Interviewer: The target is the archaeal DNA-directed RNA polymerase subunit Rpo6: MKYTRFEKARIIGARALQLSMGAPALIKIPKDVILPIDIAMLEFKEGVIPITVRRMKGKERSRSRGQL

The starting design is a minibinder of 88 residues: SIVEKLYEALAAGDLKALKKYIKMEPRLKRAFDFGAKSEDGRALINNVKEIVEMIRKASPEDRKKMGKAALHHLYFIAEEFEEEIREQ

In silico complex, binder last:
Amino acid sequence: MKYTRFEKARIIGARALQLSMGAPALIKIPKDVILPIDIAMLEFKEGVIPITVRRMKGKERSRSRGQL
Amino acid sequence: SIVEKLYEALAAGDLKALKKYIKMEPRLKRAFDFGAKSEDGRALINNVKEIVEMIRKASPEDRKKMGKAALHHLYFIAEEFEEEIREQ
């Protein structure tokens, strides 16, 4: 399944946080890859991240989301 | 520096301070204002809010590492918004 740019970013970001908290990587990490966000991008490319996103429009998912 | 202030806000789990400093950095402000216009962009912004809340609840020991990762995550999201702007 193809994810939009933003759906991809959501998956990668959630995984990077897990990695930063000590979760084991699901791939062999290349020696030049250090940052959790970079590791998560590689995991996404390999298709091994068990995280998925929901696609909902204008309903329960629009509470106070999306403002900074 | 603004980057240092962004890190401090993230490591403290301080969403109010984070919002303030994002608005003070023109690049981030533009990116996040754009992202807020779509449902998917708002979902990405909400992920940042959730991360800040997780850091606020974390032990002081964990906050430094989590804040560092969150800073890179913030700029990753900003860059994704900028790329979308350029493609329009």

What does the site look like?

Designer: Target helices present hydrophobic residues, including F6, L17, M21 and I37, around the small A9, G13 and A16. Charged R5, E7 and R10 sit near F6, and a basic tail borders the site. Every structure and binding outcome discussed here is computed, not measured.

Interviewer: What does H to F at position 73, in binder helix 5, do?

Designer: H73 has no dependable contacts, since the starting design cannot be placed reliably. The variant is more likely to bind, by the model, and becomes the best design so far. F73 rests against target G13 and I37, probably filling space that glycine leaves open.

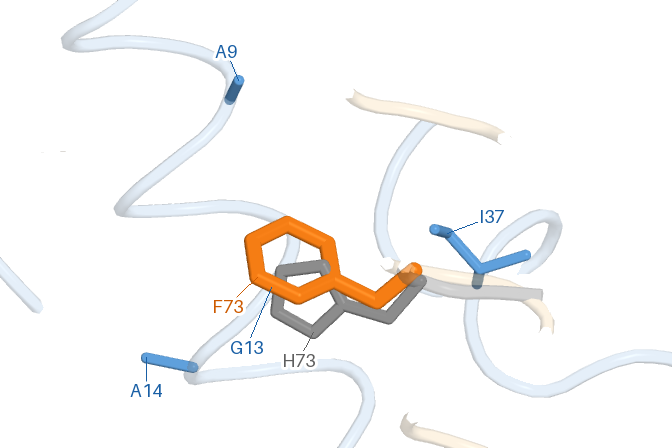
H to F at position 73 near target G13 and I37, with the old side chain gray, the new orange and target residues blue. In every panel, a dashed line is a polar contact in that particular model; the discussion ignores those that don't recur across predictions.

Interviewer: Building on that, what about A to V at position 69 with F to A at position 81?

Designer: In helix 5, A69 grazes target A16 and S20, while F81 meets target F6. Predicted affinity rises, and both substitutions carry forward. V69 reaches target A16, L17 and P36, and A81 still touches F6. Binder F34 and D40 gain contacts with target F6 and T4, respectively. The fit may be closer, but neither substitution can be credited alone.

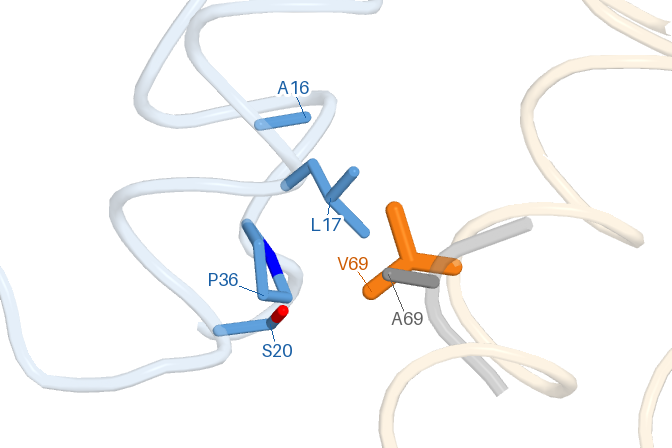
A to V at position 69, with target A16, L17, S20 and P36.

Interviewer: And L to A at position 15 with V to S at position 69?

Designer: L15, in helix 2, brushes target L68, and V69 covers the patch just described. The pair is predicted to weaken binding and is dropped. A15 has no lasting contact, and S69 only skims the patch, which may prefer a nonpolar partner.

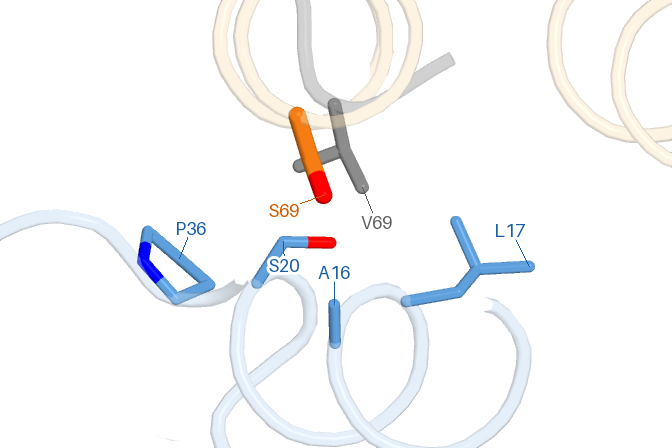
V to S at position 69, with target A16, L17, S20 and P36.

Interviewer: How about E to D at position 80 with E to I at position 87?

Designer: Both helix 5 glutamates form salt bridges with target R5. Predicted affinity falls sharply, and no reliable pose remains. Shortening one acid and removing the other may leave that arginine poorly paired.

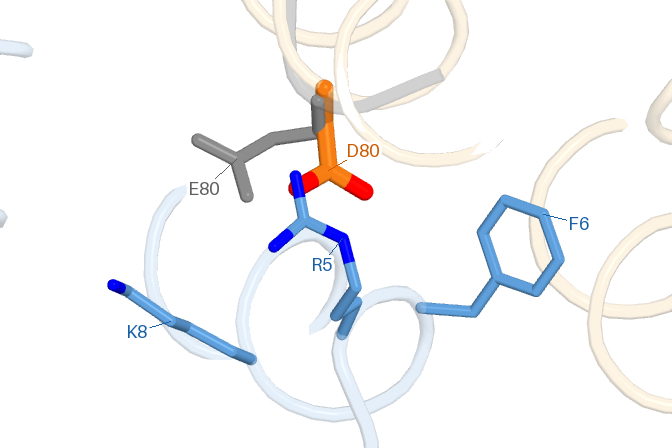
E to D at position 80, with target R5, F6 and K8.

Interviewer: What about E to G at position 39 with E to Y at position 87?

Designer: E39, in helix 4, hydrogen-bonds to the backbone of target K57, while E87 pairs with target R5. This variant is far less likely to bind, by the model, and its placement is uncertain. Glycine may loosen the helix, though tyrosine could also contribute.

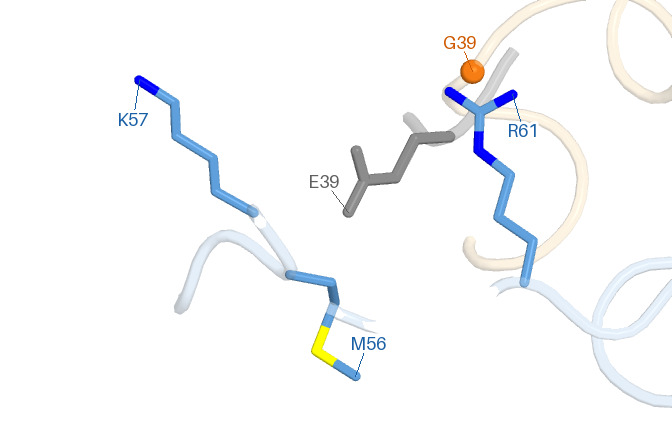
E to G at position 39, overlaid on the earlier pose, with target M56, K57 and R61.

Interviewer: And E to S at position 87 alone?

Designer: This removes the same bridge to target R5. Predicted affinity is about unchanged, and E87 stays. Serine makes no stable contact, so that bridge appears dispensable, and its loss alone probably explains neither preceding result.

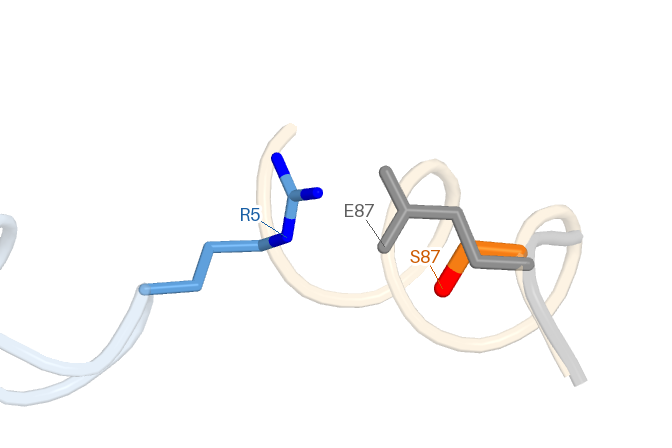
E to S at position 87, with target R5.

Interviewer: What comes of D to E at position 40 with G to A at position 67?

Designer: D40, in helix 4, hydrogen-bonds to target T4 and touches F6. G67, in helix 5, has no regular target partner. The pair is predicted to destabilize the complex greatly. E40 loses the hydrogen bond and lies near the like charge of target E7. Its length may be unsuitable, or A67, still without target contact, may crowd the binder's fold.

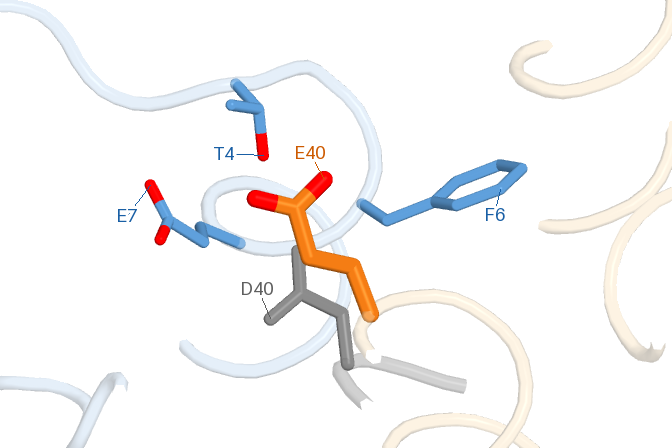
D to E at position 40, with target T4, F6 and E7.

Interviewer: What about G to K at position 35?

Designer: G35, in helix 3, just reaches target F6. Predicted affinity falls steeply. The binder has no dependable pose, perhaps because a charged side chain is a poor neighbor for that nonpolar ring.

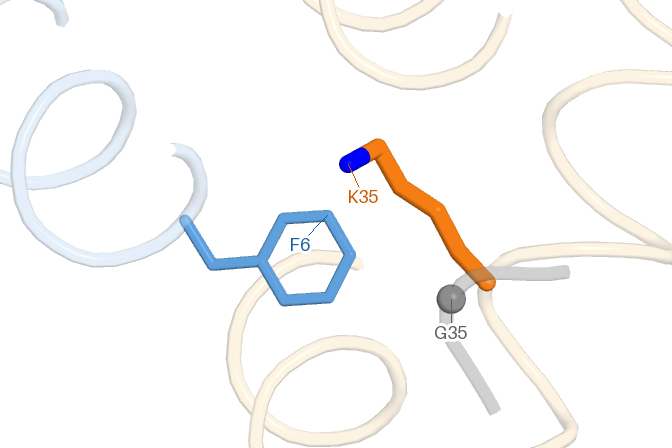
G to K at position 35, with target F6.

Interviewer: And F to Y at position 34 with D to Q at position 40?

Designer: F34, in helix 3, and D40 both contact target F6, and D40 bonds to target T4. The pair is predicted to diminish binding severely, leaving the pose unresolved. A hydroxyl may be hard to bury here, or glutamine may miss the hydrogen bond.

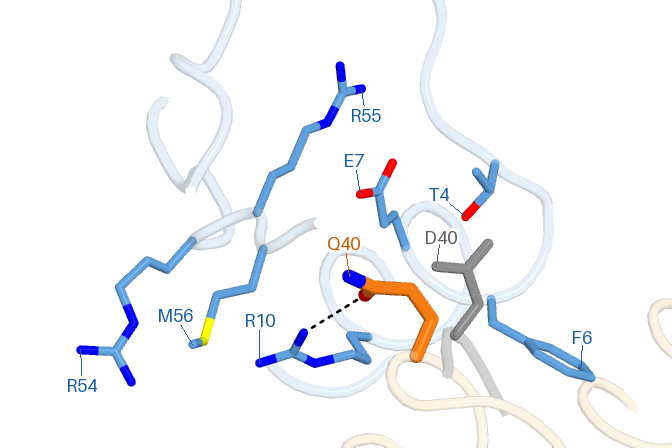
D to Q at position 40, with target T4, F6, E7 and R10.

Interviewer: What does H to I at position 72 do?

Designer: H72, in helix 5, lies against target L35. The variant is less likely to bind, by the model. Isoleucine keeps that contact and adds target I37, so the contacts do not explain the decline.

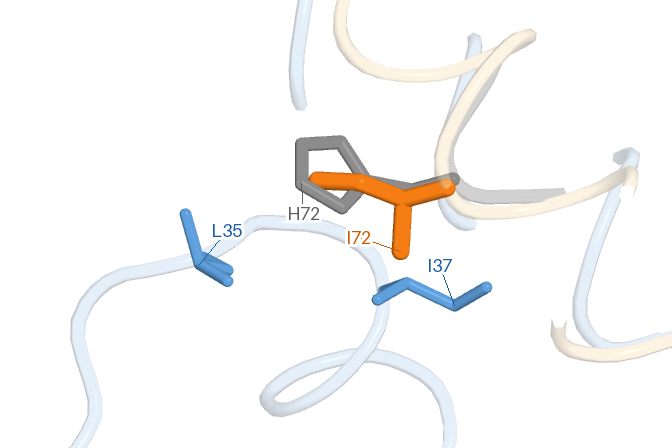
H to I at position 72, with target L35 and I37.

Interviewer: And A to W at position 43?

Designer: A43, in helix 4, sits against target R10. The substitution is predicted to weaken binding greatly. W43 meets target F6 instead, the pose shifts, and binder F34 and D40 lose their respective holds on target F6 and T4. Tryptophan seems too bulky here.

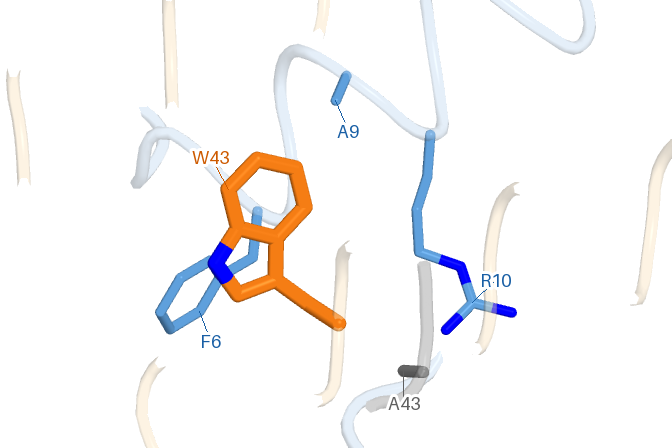
A to W at position 43, with target F6, A9 and R10.

Interviewer: The best design so far still has V69, F73 and A81. What about G to L at position 35?

Designer: Glycine offers target F6 only a glancing touch. Leucine is predicted to boost binding greatly and is kept. It nestles against F6, while binder N47 gains target R10 and binder E84 takes over from A81 beside F6. A nonpolar side chain likely fills this gap without the cost of burying lysine's charge.

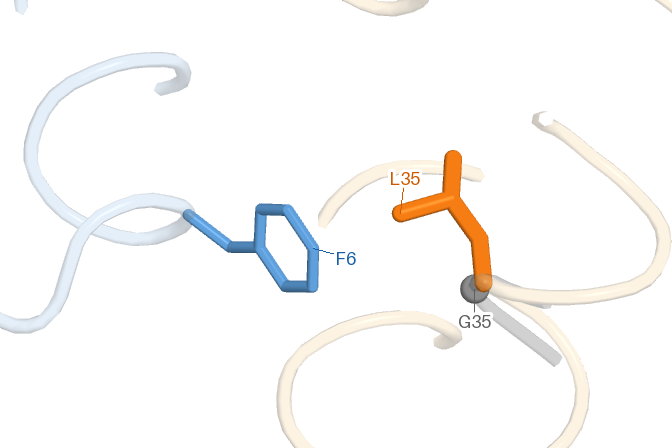
G to L at position 35, with target F6.

Interviewer: How about L to Y at position 35 with E to L at position 83?

Designer: Binder L35 contacts target F6, and E83, in helix 5, leans on target R5. Predicted affinity falls a long way. Y35 still meets F6, but L83 scarcely reaches R5, binder D40 loses target T4, and binder L44 loses F6. Tyrosine may push its neighbors away, though the two effects cannot be separated.

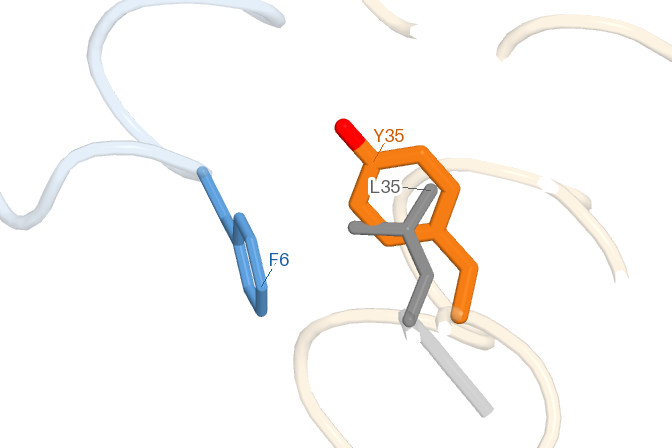
L to Y at position 35, with target F6.

Interviewer: And M to L at position 66 with A to S at position 70?

Designer: In helix 5, M66 touches target L17 and M21, while A70 has no consistent contact. Together they are predicted to stabilize the complex, and both are kept. L66 retains only M21, S70 brushes L17, and binder V69 and F73 lose target P36 and I37, respectively. These contacts leave the gain unexplained.

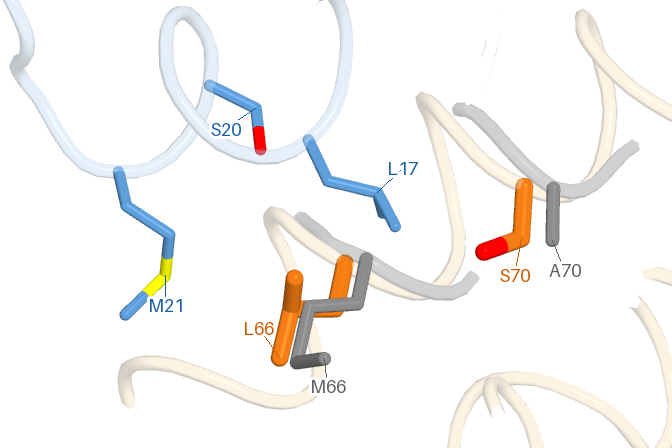
M to L at position 66 and A to S at position 70, with target L17, S20 and M21.

Interviewer: What about F to Y at position 73?

Designer: F73 now lies over target A9 and G13. Predicted affinity holds about level, so phenylalanine stays. Tyrosine keeps both contacts and hydrogen-bonds to the backbone of A9, which may merely repay the cost of taking its hydroxyl out of water.

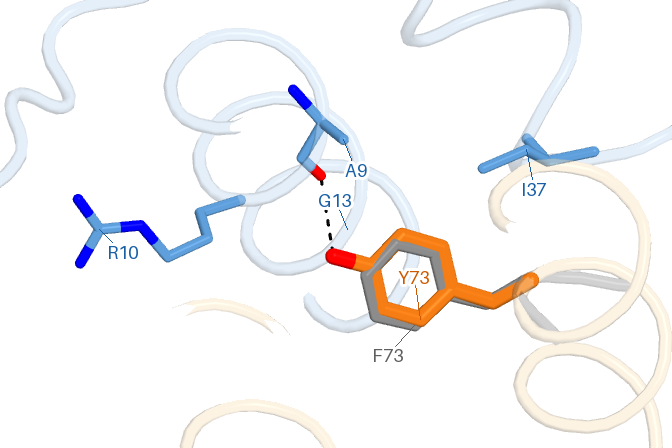
F to Y at position 73, with target A9, R10, G13 and I37.

Interviewer: And L to H at position 44?

Designer: L44, in helix 4, fits against target F6, A9 and R10. With histidine the design is much less likely to bind, by the model, and cannot be placed with confidence. A polar ring probably suits this snug, largely nonpolar spot poorly.

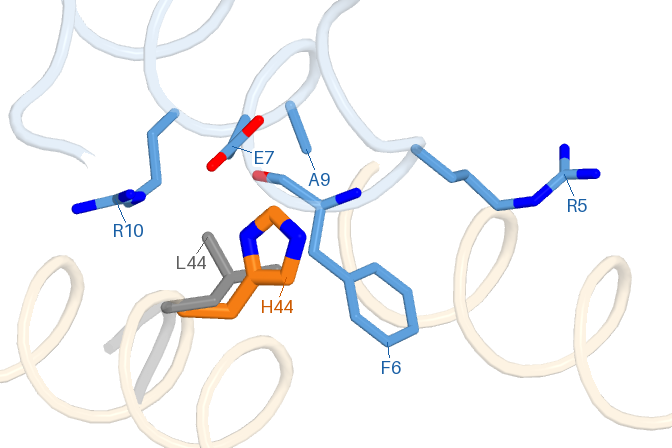
L to H at position 44, overlaid on the earlier pose, with target F6, A9 and R10.

Interviewer: What about E to W at position 39 with D to E at position 62?

Designer: E39 now touches target M56, and D62, in helix 5, touches target M21. Predicted binding hardly changes, and neither is kept. W39 reaches target T4, E7, R55 and K57, E62 retains M21, and binder R42 forms a salt bridge with target E60. Extra contacts with a presumably mobile tail may be worth little.

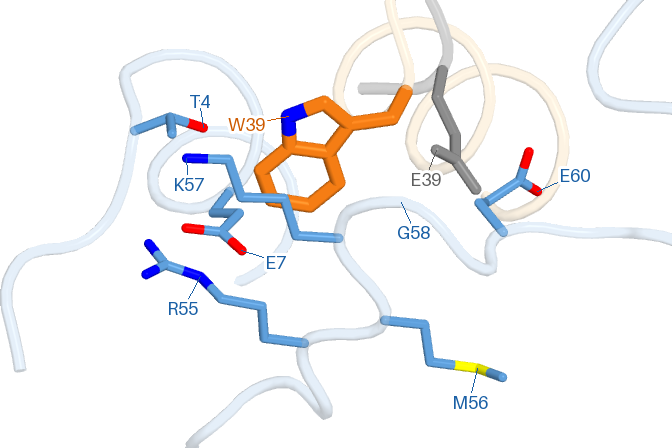
E to W at position 39, with target T4, E7, R55 and K57.

Interviewer: Which design is best overall?

Designer: The one carrying L35, L66, V69, S70, F73 and A81. It has a confidently modelled interface and is far more likely to bind than the start, by the model. Its sequence is: SIVEKLYEALAAGDLKALKKYIKMEPRLKRAFDFLAKSEDGRALINNVKEIVEMIRKASPEDRKKLGKVSLHFLYFIAEEAEEEIREQ

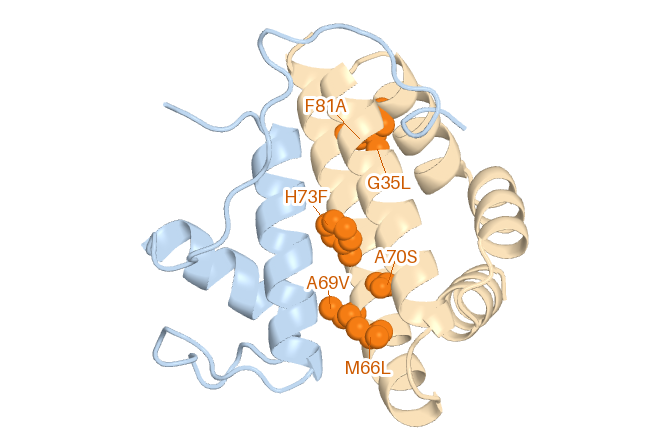
The final complex, with the target pale blue, the binder pale orange and side chains that differ from the start as orange spheres.

Interviewer: What does this target want from a binder?

Designer: The predictions favor a nonpolar enclosure for target F6, built from binder F34, L35 and L44, and an aromatic ring at binder position 73 over target A9 and G13. They also favor keeping the binder's small A43 and its H72. With less certainty, because those substitutions come in pairs, they support binder V69 against target A16, binder D40 bonded to target T4, and binder E80 paired with target R5.

They argue against lysine, and possibly tyrosine, at binder position 35, great bulk at 43 and a polar ring at 44. The salt bridge from binder position 87 looks optional, and adding contacts does not by itself raise predicted affinity.